The target was a bacterial DUF1320 domain-containing protein: MSYSNLTDIEKLLPETAIIQLTDDENIGTANETRVNESIAQADAEIDSYCGGRYTVPFAAVPDIVKKISVDIAIYNLYSRRVEEIPETRAERYKNAIRQLGDIASGRISIGEPGSIVTEAGGVQTNTTMDDRVFTKGTMVSF

The starting nanobody, numbered sequentially along its chain, was: QVQLQESGGGLVQPGGSLRLSCAASGTIFKRNTTGWYRQAPGKERELVASINRFGFAVYAESVEGRFTISRDNVKNTLYLQMNSLKPEDTAMYYCRDLTRNSWGQGTQVTVSS

Computed backbone of the complex, before any changes:
Amino acid sequence: MSYSNLTDIEKLLPETAIIQLTDDENIGTANETRVNESIAQADAEIDSYCGGRYTVPFAAVPDIVKKISVDIAIYNLYSRRVEEIPETRAERYKNAIRQLGDIASGRISIGEPGSIVTEAGGVQTNTTMDDRVFTKGTMVSF
Amino acid sequence: QVQLQESGGGLVQPGGSLRLSCAASGTIFKRNTTGWYRQAPGKERELVASINRFGFAVYAESVEGRFTISRDNVKNTLYLQMNSLKPEDTAMYYCRDLTRNSWGQGTQVTVSS
Repeated sequence: MSYSNLTDIEKLLPETAIIQLTDDENIGTANETRVNESIAQADAEIDSYCGGRYTVPFAAVPDIVKKISVDIAIYNLYSRRVEEIPETRAERYKNAIRQLGDIASGRISIGEPGSIVTEAGGVQTNTTMDDRVFTKGTMVSF
Repeated sequence: QVQLQESGGGLVQPGGSLRLSCAASGTIFKRNTTGWYRQAPGKERELVASINRFGFAVYAESVEGRFTISRDNVKNTLYLQMNSLKPEDTAMYYCRDLTRNSWGQGTQVTVSS
């Protein structure tokens, strides 16, 4: 399940830019597979931060999580093709990562409970309060 | 199979400094989001600092300006430089590979006069 989609990205990034960032083969159309890969990378990063306090993946995607997914995915698209990423996109990305850090540290509540899930030893040194457990399918990058 | 080993904790006076290290095997830190968490007695485990694959670092508000996270990609080692330590920084500090959801066993930091 994805936290955002191509339509969400299109609200912030015109189709011509999406084509430019994904159409390695010069077909003249956006490559949706590459868009979806960028979203999947964004969502994995969100889950990495949120999984300490919330059940991930989110079954009901909070609006802030969708916004963060879009901002990170756009940055991921740019990082595929360009050496210098536009300042506005870099700033939105930095803010998104800061928000994830705030969620992980407990400074921000994201409002809609992902259930607080206890597994394998609660986060409070093995208690169930705010503990997160999730199944990880991410491949090791070795 | 991911193994994370923290070191560098200890007893220090207020205002002092410590540098924590986390050596990793079975994962490549430079490709992942990695960080430090801490847990004081009776409190929730909280993110202290993280650094992602692009080098962006995030800090908890309580440590910003005093702590610095860094990564040595050759040694596959994560660091936390902790300056201007306060009694409230007393906690067990854990290294975490957030991408792999792998935790170290922790190293104790105690700040007291």

All structures and outcomes here were computed, and none was measured.

The first trial, p.Val58Tyr, changed a CDR2 valine that lay against the target's Ile97 and Arg98. The resulting nanobody was predicted to bind more tightly than the starting design, and it became the parent, the design on which further mutations were made. The pose shifted, costing binder Leu98 a backbone hydrogen bond to target Ser48. The tyrosine lay along target Arg98, Gly101 and Asp102, with hydrogen bonds to Asp102, Ser105 and the Gly101 backbone. Its length and hydroxyl probably let it reach polar groups that valine could not.

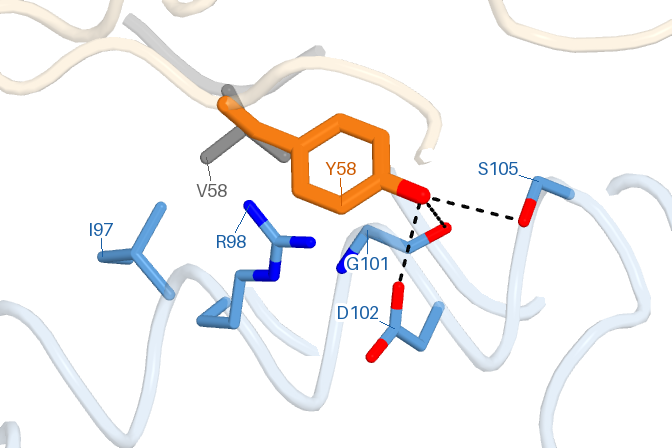
Here is p.Val58Tyr, with the old side chain gray, the new one orange, and target Ile97, Arg98, Gly101, Asp102 and Ser105 blue. Throughout, dashed lines are the polar contacts of just the one model drawn; a bond that most other predictions lack is treated as absent in the text.

In CDR3, p.Arg96Lys/p.Arg100Leu replaced one arginine that grazed target Ser48 and another with no lasting target contact. Predicted binding improved, and both mutations were carried forward. The pose moved, but neither new residue steadily touched the target, so the contacts did not explain the gain, and neither mutation could be credited alone.

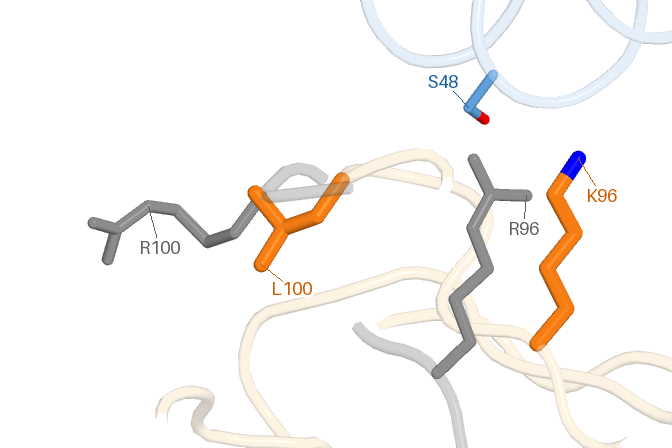
The pair p.Arg96Lys/p.Arg100Leu is shown with target Ser48.

Next came p.Tyr59Ala, at a CDR2 residue whose backbone hydrogen-bonded to target Arg98. The variant gained predicted affinity and became the parent. Alanine kept that bond, which needed no particular side chain, and binder Glu61 now rested against its salt-bridge partner, target Arg107. Removing the ring may have let the nanobody settle into a better position.

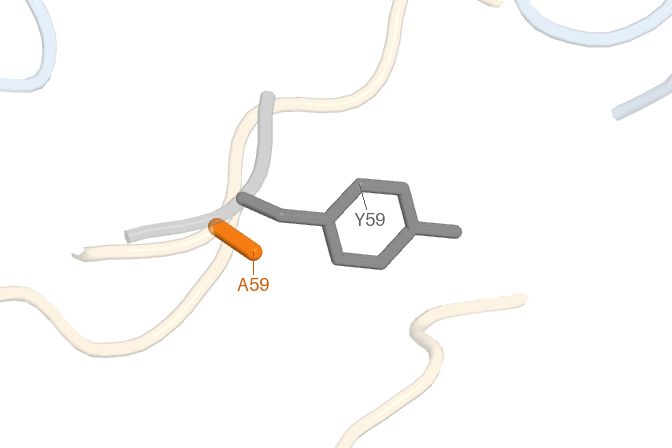
This is a close view of p.Tyr59Ala.

The mutation p.Thr34Val altered a CDR1 residue with no stable contact to the target. The result was a far looser predicted binder than the parent. Valine made no steady contact either, but binder Glu46 lost touch with target Ser105, and binder Tyr58 lost a hydrogen bond it had by then formed to the target's Asp102 backbone. The effect was probably indirect, perhaps through the nanobody's own structure.

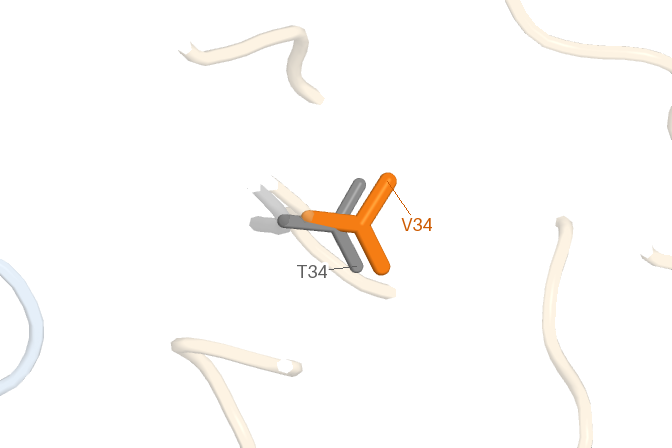
This is a close view of p.Thr34Val.

One position back, p.Thr33Trp replaced a threonine that hydrogen-bonded to target Glu45 and leaned on target Tyr49. Modelled binding worsened sharply. The variant could not be placed reliably on the target, plausibly because a bulky indole did not fit where a small hydroxyl-bearing side chain had sat.

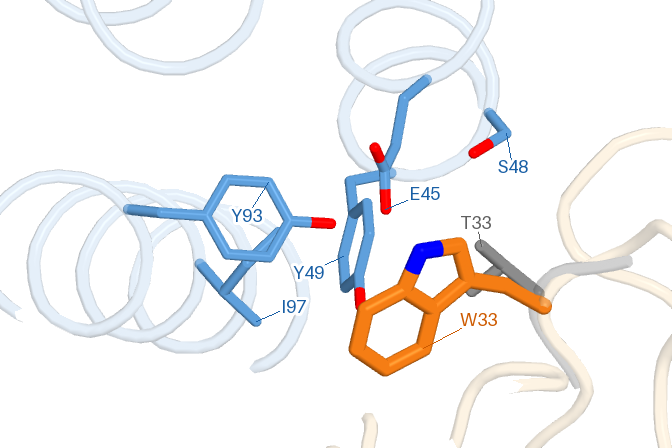
Overlaid on the parent's pose, p.Thr33Trp appears with target Glu45, Ser48, Tyr49, Tyr93 and Ile97.

In CDR2, p.Asn52Leu changed an asparagine that bridged target Glu45 and Tyr93 through hydrogen bonds. The variant showed a large loss of predicted affinity, and no dependable binding mode emerged. Leucine was similar in size but could not hydrogen-bond through its side chain, which suggested that polarity mattered here.

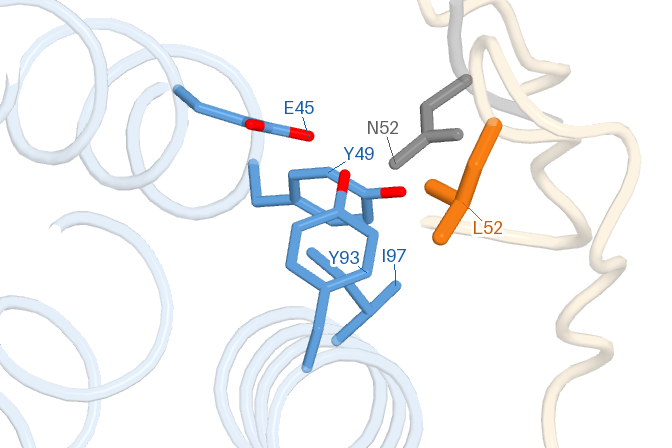
Target Glu45, Tyr49, Tyr93 and Ile97 surround p.Asn52Leu.

The trial of p.Leu98Phe/p.Thr99Ala involved a CDR3 leucine resting on target Ser48 and Tyr49, and a threonine that only brushed that serine. This nanobody was predicted to bind far more loosely than the parent. Phenylalanine met the same two residues, alanine made no lasting contact, and binder Glu46 came away from target Ser105. The ring may have nudged the interface, though the two mutations were not separated.

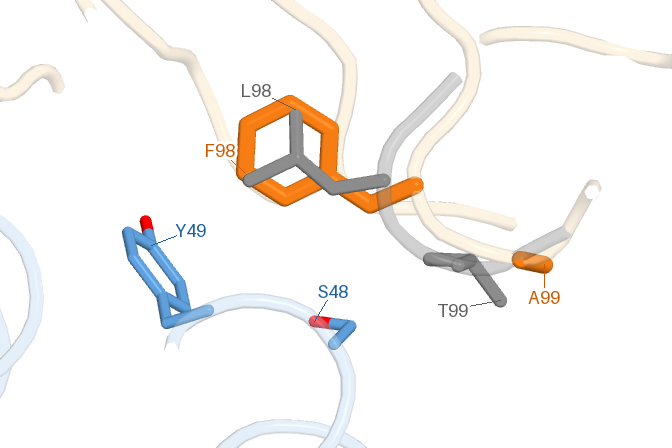
The pair p.Leu98Phe/p.Thr99Ala is shown beside target Ser48 and Tyr49.

With p.Tyr58Ser, the change fell on the binder tyrosine that spanned target Arg98, Gly101, Asp102 and Ser105. Computed binding worsened greatly, and the complex had no trustworthy arrangement. Serine retained a hydroxyl, but was presumably too short to deliver it to the same partners or to cover the helix.

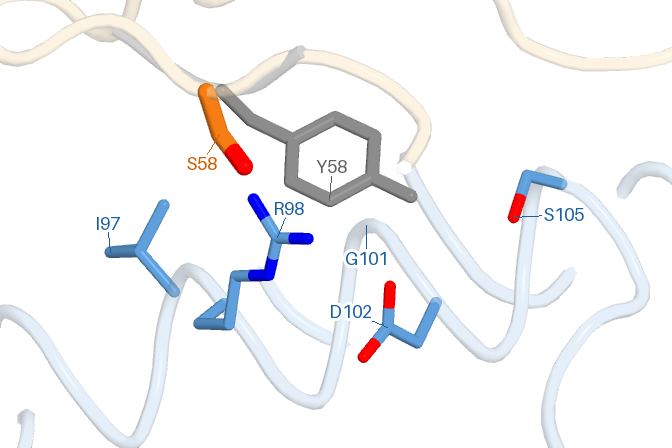
Overlaid on the parent's pose, p.Tyr58Ser appears with target Ile97, Arg98, Gly101, Asp102 and Ser105.

Then p.Gly55Met added a side chain at a CDR2 glycine that had no regular target partner. Predicted affinity stayed about level, and the parent was retained. The pose shifted and binder Phe56 lost contact with target Lys94, while methionine found no steady partner. There seemed to be room for it, but little for it to grip.

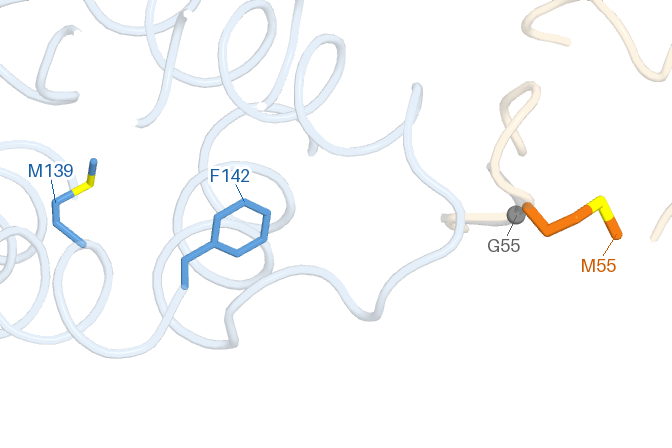
Here p.Gly55Met is drawn with target Met139 and Phe142.

The mutation p.Tyr58Arg returned to the tyrosine that hydrogen-bonded to target Gly101, Asp102 and Ser105. It gave a much looser predicted binder than the parent, with no reliable placement. Arginine might in principle have paired with target Asp102, but it lacked the rigid ring and may have been repelled by target Arg98.

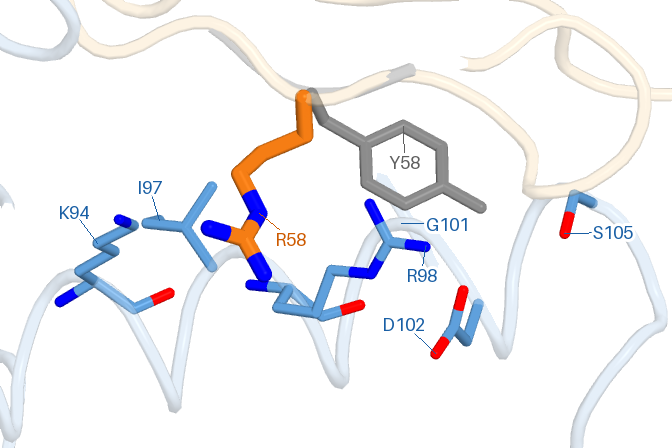
Overlaid on the parent's pose, p.Tyr58Arg appears with target Lys94, Ile97, Arg98, Gly101, Asp102 and Ser105.

In p.Phe56Ile/p.Lys96Arg, the binder gave up a ring that touched target Tyr75, Tyr93 and Lys94, while a lysine grazing target Ser48 reverted to arginine. Predicted binding worsened. Isoleucine kept target Tyr93 and reached Ile97 but lost Tyr75 and Lys94, and arginine only skimmed target Ser48, Gly51 and Gly52. Lost aromatic packing was a plausible cause, although the reversion could also have contributed.

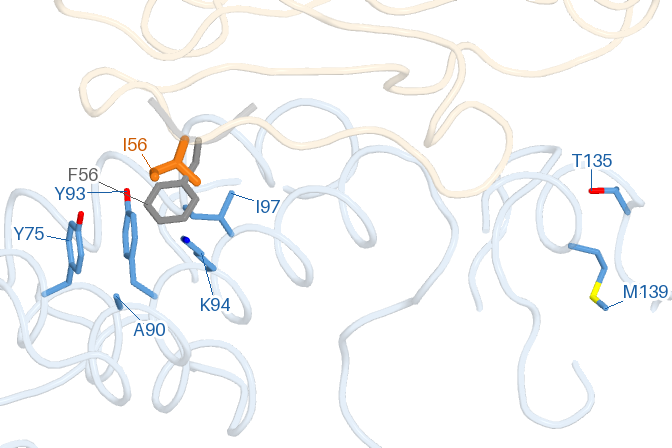
Here p.Phe56Ile is shown among target residues including Tyr75, Tyr93, Lys94 and Ile97.

The pair p.Gly55Phe/p.Leu98Tyr put rings in place of the partnerless CDR2 glycine and the CDR3 leucine lying on target Ser48 and Tyr49. The variant suffered a large predicted loss of affinity, and its position on the target was uncertain. Both variants with a ring at binder position 98 had now fared badly, hinting at crowding, but each carried a second mutation.

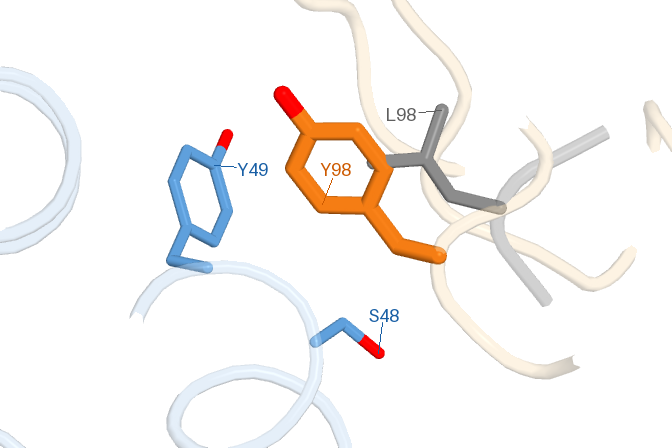
Target Ser48 and Tyr49 are drawn beside p.Leu98Tyr.

Another pair, p.Phe54Arg/p.Tyr58Phe, replaced the binder ring nestled against target Tyr75, Ser79 and Tyr93, and removed the hydroxyl facing target Asp102 and Ser105. The resulting nanobody was expected to bind far more loosely than the parent. No convincing complex was found. A charge in an aromatic patch, the missing hydrogen bonds, or both could have been responsible.

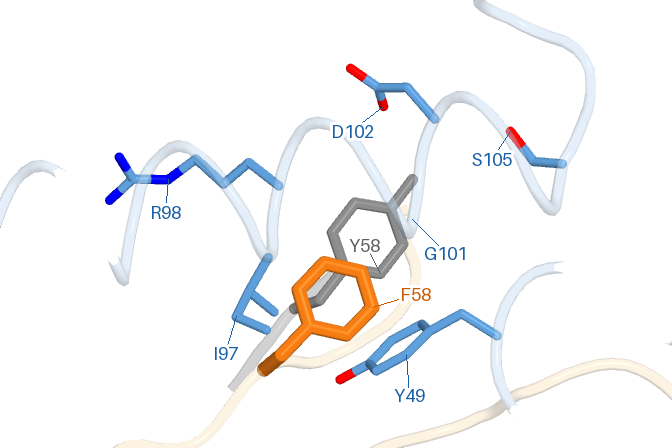
Here p.Tyr58Phe is shown with target Tyr49, Ile97, Arg98, Gly101, Asp102 and Ser105.

The mutation p.Arg53Asp reversed the charge of a CDR2 arginine that hydrogen-bonded to target Asn76. Modelled binding deteriorated steeply, leaving no well-defined pose. Aspartate was probably too short to keep that bond, and its charge may have been unwelcome near target Glu45.

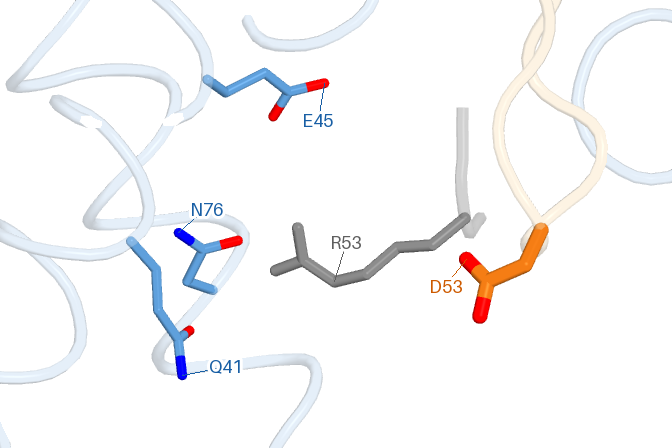
Overlaid on the parent's pose, p.Arg53Asp appears with target Gln41, Glu45 and Asn76.

Next, p.Asn52Met revisited the binder asparagine linking target Glu45 and Tyr93. Predicted affinity fell a long way, and the nanobody could not be positioned with confidence. Flexible methionine shared leucine's fate, supporting the inference that this site needed the amide's hydrogen bonds.

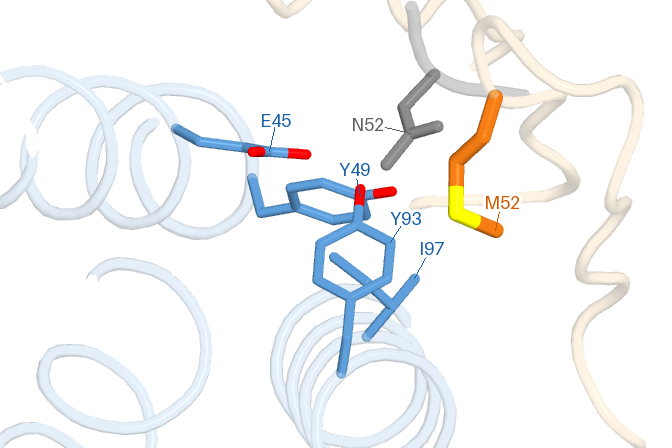
Target Glu45, Tyr49, Tyr93 and Ile97 surround p.Asn52Met.

With p.Leu98Ile, the CDR3 leucine on target Ser48 and Tyr49 was exchanged for its isomer. This made a far looser predicted binder than the parent. Isoleucine touched both residues and even added a backbone hydrogen bond to target Ser48, but binder Asn52 lost its bond to target Glu45. Branching nearer the backbone may have disturbed the fit enough to break a more valuable interaction.

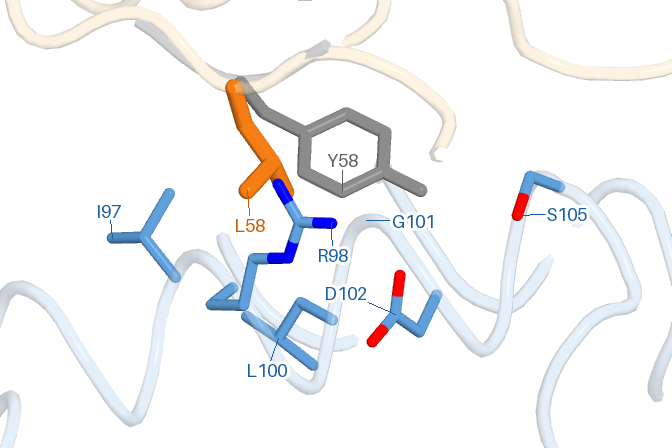
Overlaid on the parent's pose, p.Tyr58Leu appears with target Ile97, Arg98, Leu100, Gly101, Asp102 and Ser105.



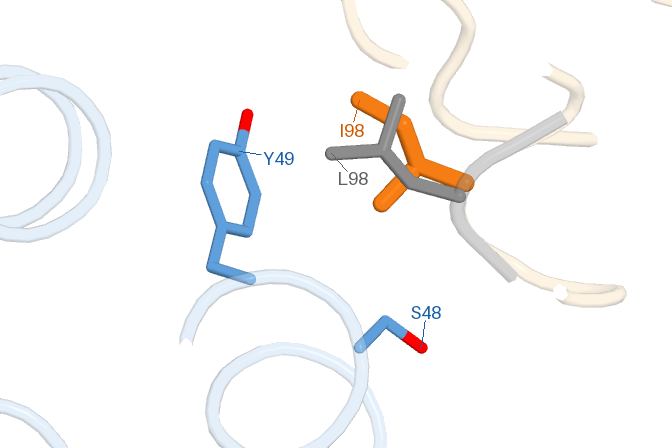
Target Ser48 and Tyr49 are drawn beside p.Leu98Ile.

Just before that trial, p.Arg53His/p.Tyr58Leu had replaced the binder arginine bonded to target Asn76 and the tyrosine bonded to target Gly101, Asp102 and Ser105. Predicted binding worsened greatly against the same parent, with no credible pose. Leucine could not supply the tyrosine's hydrogen bonds, and histidine had less reach than arginine, so either mutation might have been the cause.

The mutation p.Phe54Trp enlarged the CDR2 ring that sat against target Tyr75, Ser79 and Tyr93. The variant lost predicted affinity relative to the parent. Tryptophan touched the same three residues, so the contacts did not explain the loss, though the larger ring may have fitted less comfortably.

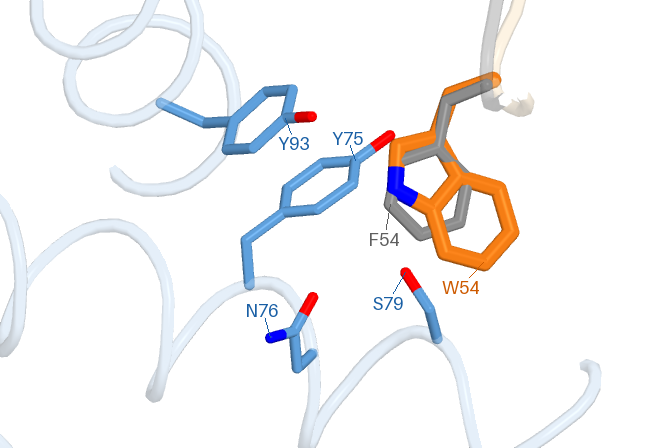
Here p.Phe54Trp is shown with target Tyr75, Asn76, Ser79 and Tyr93.

The best design overall carried p.Val58Tyr/p.Tyr59Ala/p.Arg96Lys/p.Arg100Leu. It was predicted to bind far better than the starting nanobody, with moderate confidence in its modelled interface. Its sequence was: QVQLQESGGGLVQPGGSLRLSCAASGTIFKRNTTGWYRQAPGKERELVASINRFGFAYAAESVEGRFTISRDNVKNTLYLQMNSLKPEDTAMYYCKDLTLNSWGQGTQVTVSS

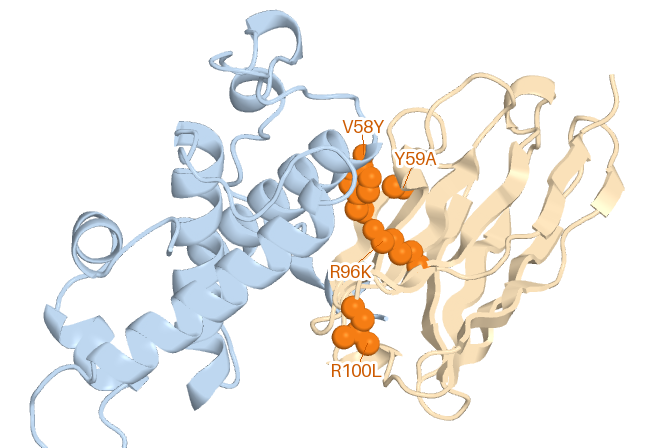
The final complex shows the target in pale blue and the binder in pale orange, with side chains that differ from the start as orange spheres.

Taken together, the predictions favored an interface carried mainly by CDR2 against the target's helices. At binder position 58 they favored tyrosine, with its ring along target Arg98, Gly101 and Asp102 and its hydrogen bonds extending to Ser105. They favored asparagine at binder position 52 to bridge target Glu45 and Tyr93, arginine at 53 to reach target Asn76, and phenylalanines at 54 and probably 56 against target Tyr75 and Tyr93. Alanine was preferred to tyrosine at binder position 59, where the backbone made the contact.

Around target Tyr49, the favored design kept small polar side chains at binder Thr33 and Ser50, and leucines at 47 and 98. Its framework Glu44, Glu61 and Glu64 formed salt bridges with target Arg53, Arg107 and Arg98, respectively, although no trial tested them.

On the binder, the predictions argued against hydrophobic replacements at 52, a negative charge at 53, tryptophan at 33 or 54, and giving up Tyr58. They also urged caution with seemingly mild exchanges, since valine at 34 and isoleucine at 98 each carried a large predicted cost.